# Editing a minibinder against a Bacillota nuclease domain protein

The target is a Phage-Barnase-EndoU-ColicinE5/D-RelE like nuclease 2 domain-containing protein from Bacillota.

Target sequence: MFIPKRNDNNRPYLWVTKNPLDTEVALTVETYESHIIGDHQNDLSRELVLPYVKGVIEQPRFIYCDKDYEKNKRVRYTDQVYLEQFGKIQNLVIIVDTDRYPNEIVTWMVKSNTKQEIIKGKGGLIYDSRAKDNK

Starting binder: LNPLRFVIDFISDVIDEFGAKEADEVIKVLEKAKSSEYVDKLMERFAKSLENYNLSEEEKEAYKERLRKTYFLTINHYIEQLRQ

Structure prediction before any mutation:
């Protein structure tokens, strides 16, 4: 049985919120500065979606197991967002490690390919916002 | 209130109603969903959901206009994605 570790009180958070399964999820200052802004300075879409990230954690379309789920309990939160700056619907994918408490956002990606949101993805499904018996 | 999520849920319900599974089947359903029949159904369903909010008539009309635009934008985006 895997029990998430709680972070110490010295780790600054930009925020902590709850997903629809009542689990706390945090965005740390370190993650935002190092992985969202610092490593991807030429990808403005990552910054443009920041206002949506908390909302997608709170009300995702899907939560899937990620490729490292068995080892790190890593998951993907997904939802579609409309970015007026691009005039296009984008897929916001938020990577979260669940082997700690609160769960921690690792990074997020903005993808133009939204096909998985149209035809339900295969395998590893944890949460589906349209599933009446899950929620 | 999220017009994009509402539109996506409505479109998903229509796809499920026709039982479309493959991309070419879903594209045919999406083309049908552009018809005035489905637009009217969308707008009726949305109008009912707006009753759950304390909105003026002007605010309701603004949301309805935004929803209609979002609907066609989403359908066209979906068709484009499925053809790739």
């Amino acid at each position: 049985m895997f029990i998430p570790k709680r972070n110490d009180n010295n780790r600054p958070y930009l925020w902590v919120t709850k997903n629809p399964l009542d689990t706390e999820v945090a965005l740390t200052v370190e993650t935002y500065e190092s992985h969202i802004i610092g490593d991807h300075q030429n990808d403005l879409s990552r910054e443009l979606v920041l206002p949506y990230v908390k909302g997608v954690i709170e009300q995702p379309r899907f939560i899937y197991c990620d490729k490292d789920y068995e080892k790190n309990k890593r998951v993907r939160y997904t939802d579609q967002v409309y970015l007026e700056q691009f005039g296009k619907i984008q897929n916001l994918v938020i990577i979260v490690d669940t082997d700690r408490y609160p769960n921690e956002i690792v990074t997020w990606m903005v993808k133009s390919n939204t096909k998985q949101e149209i035809i339900k993805g295969k395998g590893g499904l944890i949460y589906d916002s349209r599933a009446k018996d899950n929620k | 209130l999220n017009p994009l999520r509402f539109v996506i849920d409505f479109i998903s319900d229509v796809i499920d109603e026709f039982g479309a599974k493959e991309a070419d089947e879903v594209i045919k359903v999406l083309e049908k969903a552009k018809s005035s029949e489905y637009v009217d159904k969308l707008m009726e369903r949305f109008a009912k959901s707006l009753e759950n909010y304390n909105l003026s008539e002007e605010e309701k009309e603004a949301y309805k206009e935004r929803l209609r635009k979002t609907y066609f934008l989403t359908i066209n985006h979906y068709i484009e994605q499925l053809r790739q």

All structures and outcomes here are computed predictions, and none has been confirmed by experiment.

## Candidate 1

Problem: Binder Ser12 rests against target Arg130, and binder Tyr78 hydrogen-bonds to target Gln80 and touches Ile118. Binder Val14 and Lys64 make no lasting contact. After S12D, V14L, K64R and Y78W, does the binder attach better?

Solution: Yes, it is predicted to attach better, and this becomes the current lead. Asp12 adds a salt bridge to target Arg61 and a backbone hydrogen bond to Arg130, while Trp78 keeps the tyrosine's contacts. An acid between two arginines plausibly helps, though no edit is isolated.

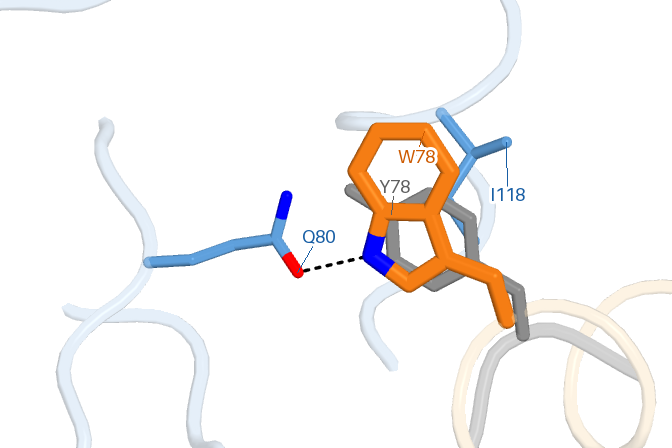
Y78W beside target Gln80 and Ile118, with the old side chain gray, the new one orange and target residues blue. These views use one predicted model apiece and draw its polar contacts as dashes; only those that persist from model to model count as bonds in the text.

## Candidate 2

Problem: Binder Arg5 pairs with target Asp79, binder Leu73 and Thr74 touch target Ile89, and binder Gln81 hydrogen-bonds to the backbone of target Thr114 and Lys115. Do R5Y, L73R, T74M and Q81S make a better binder than the current lead?

Solution: No, a far poorer one is predicted, with no reliable placement on the target. Losing a salt bridge, charging a nonpolar contact and shortening a hydrogen-bonding side chain could each contribute.

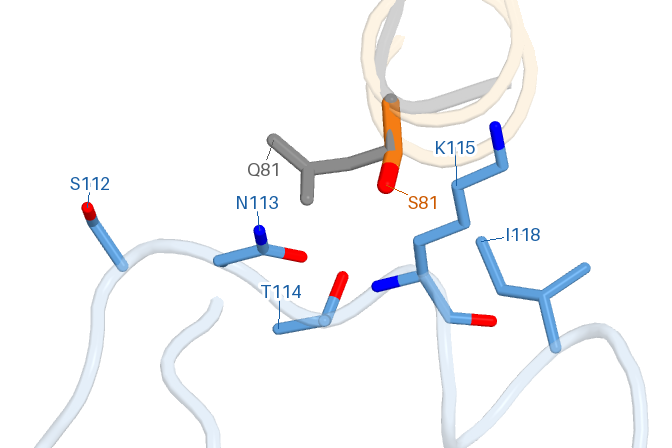
Q81S beside target residues Ser112 to Lys115 and Ile118.

## Candidate 3

Problem: Binder Leu4 touches target Val81 and Tyr82, binder Asp12 pairs with target Arg61, and binder His77 hydrogen-bonds to target Thr114. Do L4M, D12Q and H77Q improve affinity?

Solution: No, predicted affinity drops. Met4 lies against target Tyr82 and Ile89, while Gln12 and Gln77 bond to the backbone of target Ile118 and Ile89 respectively. These contacts may not repay the lost salt bridge.

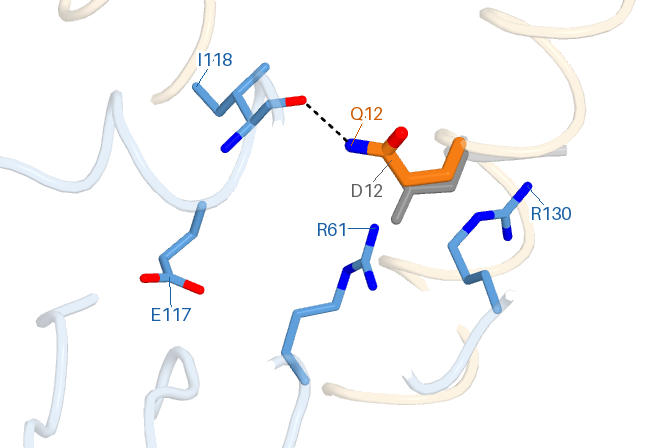
D12Q among target Arg61, Glu117, Ile118 and Arg130.

## Candidate 4

Problem: Binder Ala23, on the second helix, only grazes target Ile119. Is binding increased, decreased or unchanged by A23W?

Solution: Decreased, in the prediction. Trp23 reaches target Lys115 and Ile119, but binder Leu82 loses both, and binder Gln81 loses its bond to the Lys115 backbone. The large ring seems to displace useful contacts.

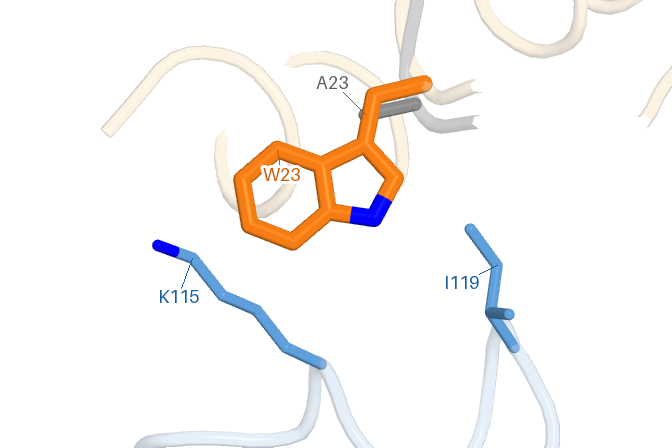
A23W beside target Lys115 and Ile119.

## Candidate 5

Problem: Binder Ile8 and Trp78 both touch target Gln80, binder Asp13 pairs with target Arg130, and binder Gln81 holds the target backbone at Thr114 and Lys115. What do I8T, D13W, W78I and Q81S do to the strength of the complex?

Solution: They are predicted to weaken it greatly, leaving no dependable pose. A charge pair and an aromatic ring disappear together with the glutamine's reach, so the cause may be shared.

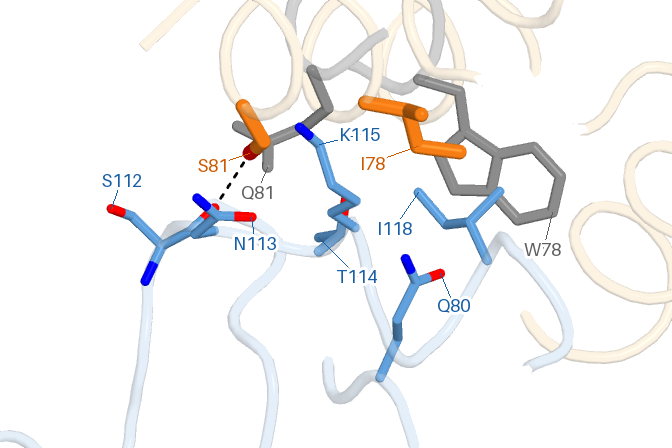
Q81S and W78I with target Gln80, Ser112 to Lys115, and Ile118.

## Candidate 6

Problem: Binder Ile8 touches target Gln80, binder Lys21 brushes target Ile119, binder Thr74 meets target Ile89, and binder Gln81 bonds to the target backbone. Does the binder attach better after I8E, K21Q, T74A and Q81K?

Solution: No, it is expected to attach less well. Glu8 hydrogen-bonds to target Gln80 but sits near the like charge of Asp79. Lys81 touches only target Ile118, and Ala74 and Gln21 make slight contact. Repulsion and lost backbone bonds are plausible costs.

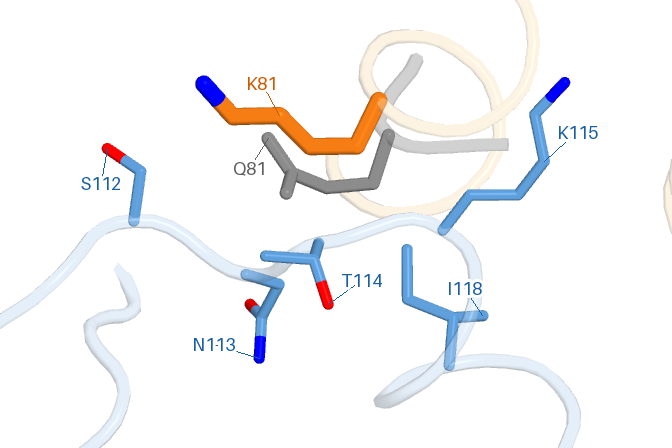
Q81K beside target Ser112 to Lys115 and Ile118.

## Candidate 7

Problem: Binder Leu4, early in the first helix, lies against target Val81 and Tyr82. Is the L4S version a better binder than the current lead?

Solution: No, it is predicted to be far poorer, and its position on the target becomes uncertain. Small, polar serine probably cannot cover this hydrophobic patch, which suggests Leu4 is an anchor.

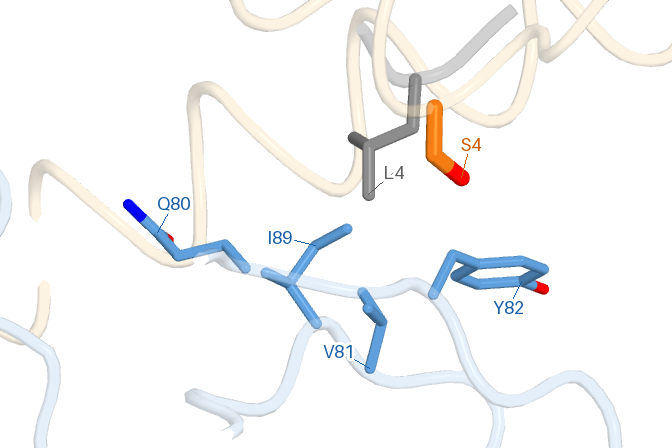
L4S facing target Gln80, Val81, Tyr82 and Ile89.

## Candidate 8

Problem: Binder Arg66, on the fourth helix, forms a salt bridge with target Glu84. Does R66E improve affinity?

Solution: Yes, predicted affinity improves, and this becomes the current lead. Glu66 has no lasting target contact. Elsewhere, binder Leu4, Ile8 and Val26 gain contact with target Gln80, Arg61 and Ile119 respectively, while binder His77 and Gln81 lose hydrogen bonds. Releasing the bridge may let the binder settle differently, but the contacts offer no clear explanation.

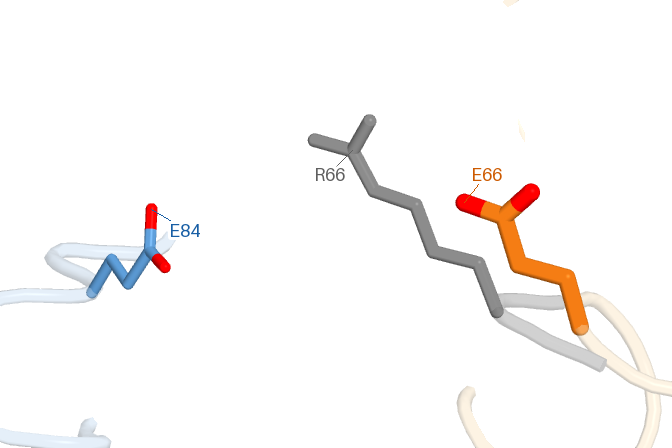
R66E near target Glu84.

## Candidate 9

Problem: Binder Lys21 sits in a loop and just brushes target Ile119. Is binding increased, decreased or unchanged by K21Q?

Solution: Predicted binding is decreased. Gln21 makes the same faint contact, but binder Asp13 loses its salt bridge to target Arg130. The effect appears indirect, and its route is unclear.

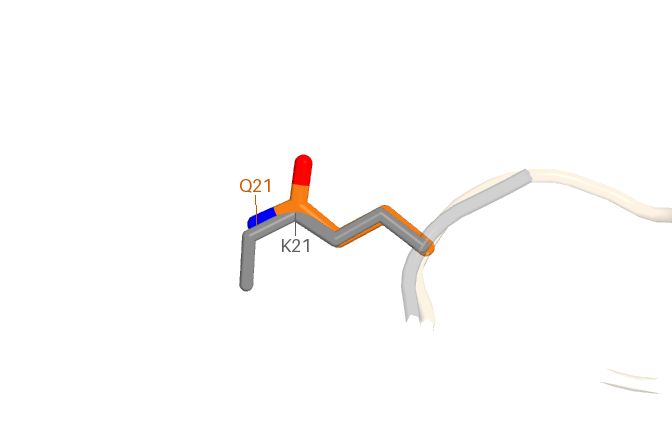
K21Q, with no target residue near enough to be drawn.

## Candidate 10

Problem: Binder Trp78 lies against target Arg61, Gln80 and Ile118, and hydrogen-bonds to Gln80. What does W78V do to the strength of the complex?

Solution: It greatly weakens the modelled complex. Val78 makes no lasting contact, the binder shifts, and its Asp12 loses target Arg61. The binder's first two residues find new contacts around target Gly55 to Gln59. Valine probably lacks both the reach and the hydrogen-bond donor this site needs.

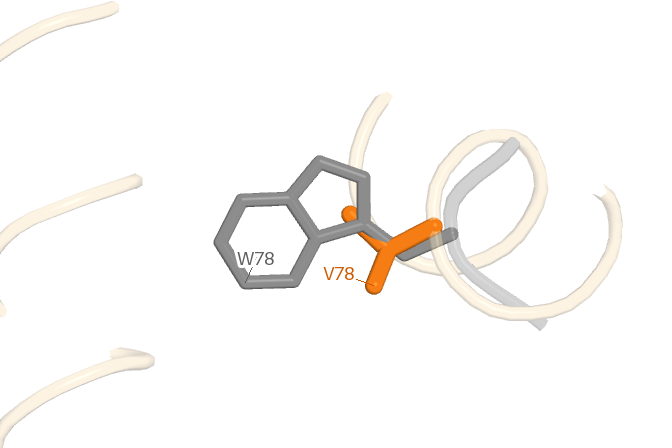
W78V, with no target residue near enough to be drawn.

## Candidate 11

Problem: Binder Pro3 has no lasting contact, binder Ile8 touches target Arg61 and Gln80, and binder Ala23 now meets target Lys115. After P3V, I8A and A23V, does the binder attach better?

Solution: Yes, it is predicted to attach better, and all three edits enter the current lead. Val3 stays off the target, while Ala8 only skims its old partners and Val23 skims target Ile119. Binder Arg5 gains contact with target Arg61, and binder Asp12 adds a salt bridge to target Lys120. A smaller residue 8 may make room for this, though the edits cannot be separated.

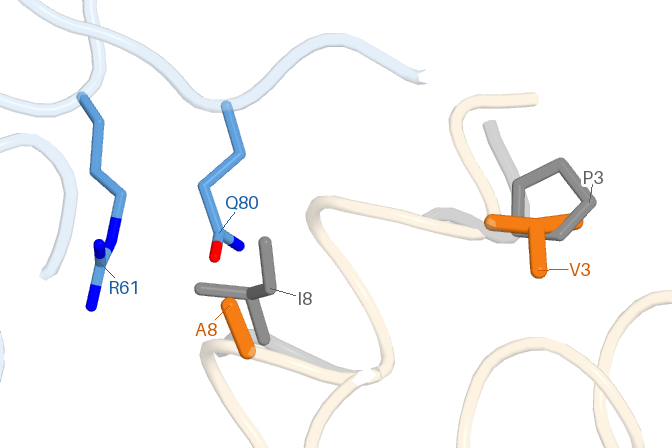
I8A and P3V with target Arg61 and Gln80.

## Candidate 12

Problem: Binder Ala8 skims target Arg61 and Gln80, binder Leu73 lies on target Tyr82 and Ile89, and binder Thr74 grazes Ile89. Do A8D, L73I and T74D make a better binder?

Solution: No, the prediction is far poorer, with no trustworthy pose. Asp8 may be repelled by target Asp79, and Asp74 would bring charge to a hydrophobic surface. The share due to Ile73 is unknown.

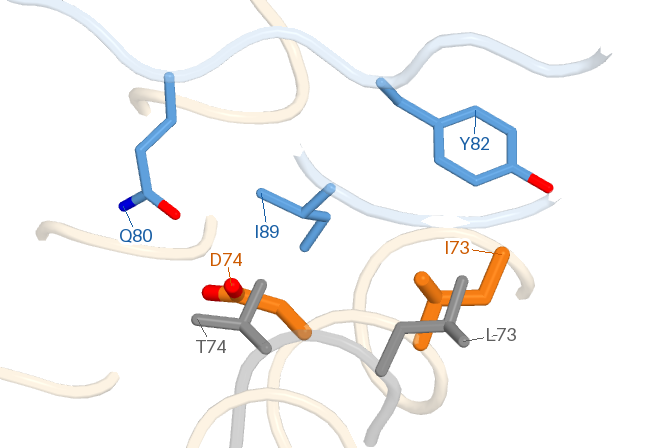
L73I and T74D facing target Gln80, Tyr82 and Ile89.

## Candidate 13

Problem: Binder Lys21 and Val23 lightly touch target Ile119, while binder Phe18 and Ser36 have no lasting contact. Do F18R, K21E, V23A and S36E improve affinity?

Solution: No, computed affinity drops. The edited positions contact the target much as before, but binder Asp12 loses its bridge to target Lys120. That loss may matter, though the contacts do not show which edit causes it.

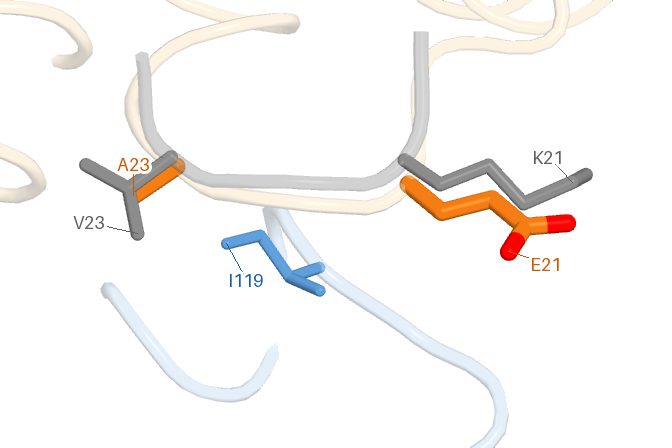
V23A and K21E near target Ile119.

## Candidate 14

Problem: Binder Asp12 bridges target Arg61 and Lys120, binder Trp78 bonds to target Gln80, and binder Leu82 rests on target Lys115, Ile118 and Ile119. Is binding increased, decreased or unchanged by D12I, W78L and L82E?

Solution: Sharply decreased in the prediction, which finds no settled arrangement. All three edits look mismatched: a nonpolar group among positive charges, a lost aromatic ring and an acid against two isoleucines.

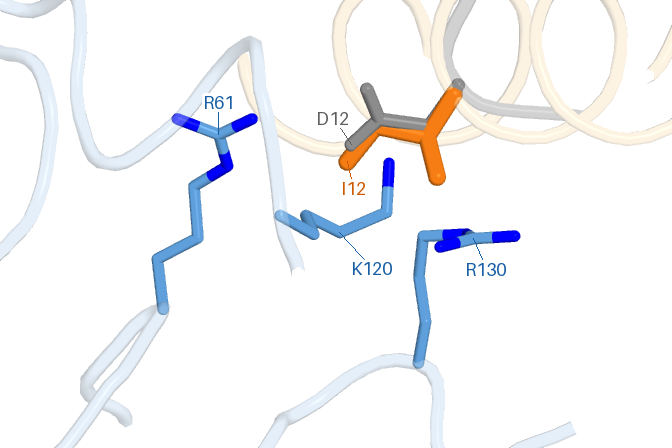
D12I among target Arg61, Lys120 and Arg130.

## Candidate 15

Problem: Binder Asp13 pairs with target Arg130, binder Leu73 touches target Tyr82 and Ile89, and binder Gln81 bonds to the backbone of target Ser112 and Thr114. What do D13N, L73Y and Q81Y do to the strength of the complex?

Solution: They are expected to weaken it severely, and the binder cannot be placed with confidence. Asparagine cannot keep the salt bridge, and the two tyrosines may crowd the fourth helix's contacts.

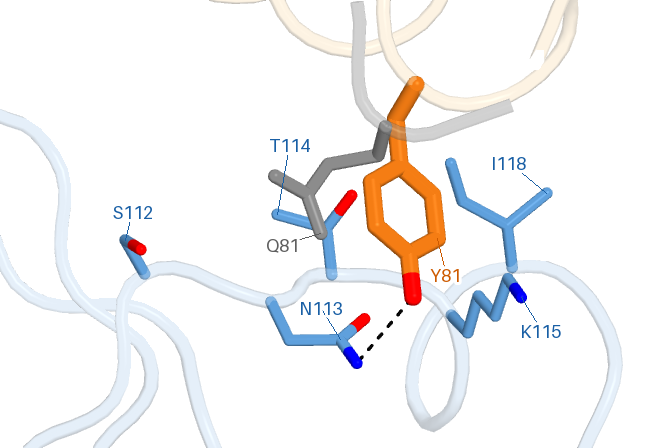
Q81Y beside target Ser112 to Lys115 and Ile118.

## Candidate 16

Problem: Binder Arg5 pairs with target Asp79 and hydrogen-bonds to Ser129 and the Gln59 backbone. Binder Asp12 bridges target Arg61 and Lys120, while binder Leu73 and Leu82 touch target Ile89 and Ile118 respectively. Does the binder attach better after R5F, D12E, L73I and L82Y?

Solution: No, it is predicted to attach far less well, without a reliable pose. Phenylalanine can make none of the arginine's polar bonds, a likely cost, but the other edits may also contribute.

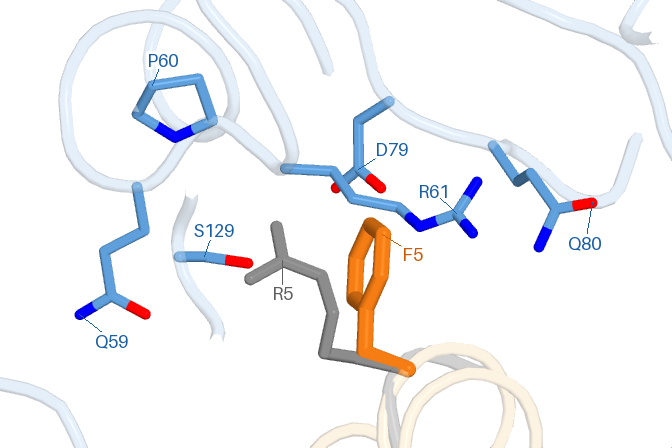
R5F among target Gln59, Arg61, Asp79 and Ser129.

## Candidate 17

Problem: Binder Lys69, on the fourth helix, has no lasting target contact. Is the K69A version a better binder than the current lead?

Solution: Yes, it is the better binder by prediction, and the edit is kept. Ala69 also stays clear of the target, but binder Val23 settles onto target Ile119, and binder Gln81 gains a bond to the target's Asn113 backbone. Alanine favors helices and may steady this one, although the contacts cannot establish that.

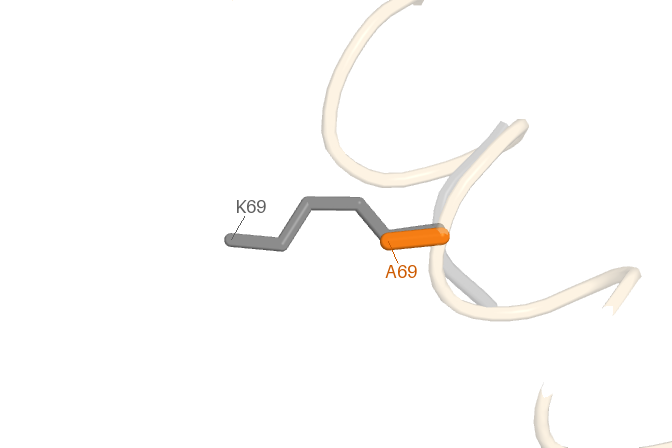
K69A, with no target residue near enough to be drawn.

## Candidate 18

Problem: Binder Thr74 only grazes target Gln80 and Ile89. Does T74S improve affinity?

Solution: No, predicted affinity drops steeply. Ser74 still grazes target Ile89, binder Leu73 gains contact with target Tyr82 and Ile89, and binder Gln81 trades its backbone bond from target Asn113 to Ser112. Threonine's methyl group may help seat the helix, but these small changes do not explain so large a loss.

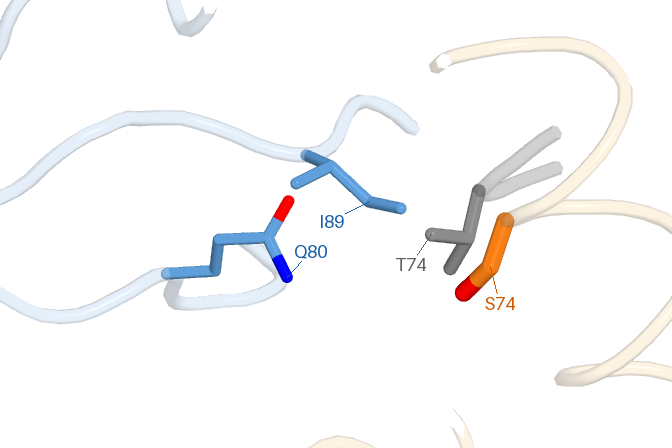
T74S near target Gln80 and Ile89.

## What the target wants

The best design is candidate 17, which carries P3V, I8A, S12D, V14L, A23V, K64R, R66E, K69A and Y78W. It is predicted to bind far better than the starting design, and its interface is modelled with confidence.

Final binder: LNVLRFVADFIDDLIDEFGAKEVDEVIKVLEKAKSSEYVDKLMERFAKSLENYNLSEEEKEAYREELRATYFLTINHWIEQLRQ

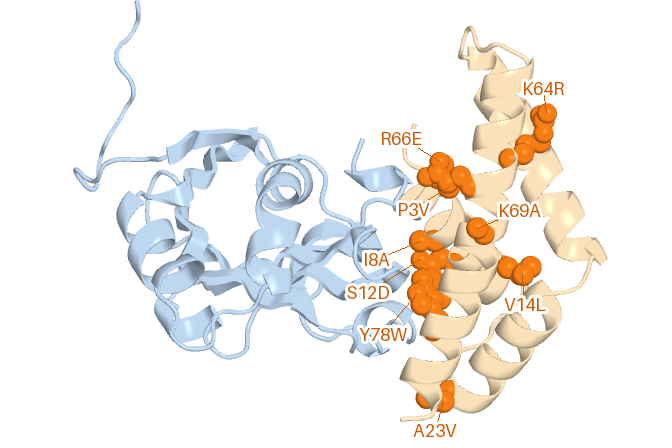
The final complex, with the target pale blue, the binder pale orange and side chains that differ from the start as orange spheres.

On the binder's first helix, the predictions favor hydrophobic Leu4 against target Val81 and Ile89, and positive Arg5 paired with target Asp79. Acids suit the target's basic patch: binder Asp12 bridges Arg61, Lys120 and Arg130, and binder Asp13 and Asp16 also pair with Arg130.

On the fourth helix, they favor a large aromatic at position 78 that can hydrogen-bond to target Gln80, with binder His77 and Gln81 bonding to the backbone of the target loop around Ser112 and Asn113. Binder Leu82, Val23 and Val26 supply modest hydrophobic cover for target Ile118 and Ile119.

Single edits argue against serine at binder positions 4 and 74, valine at 78, tryptophan at 23 and glutamine at 21. Grouped edits suggest, less firmly, avoiding acids at 8 and keeping Arg5, Asp12 and Gln81. The predictions also favor Glu66 and Ala69, though neither holds a steady contact with the target.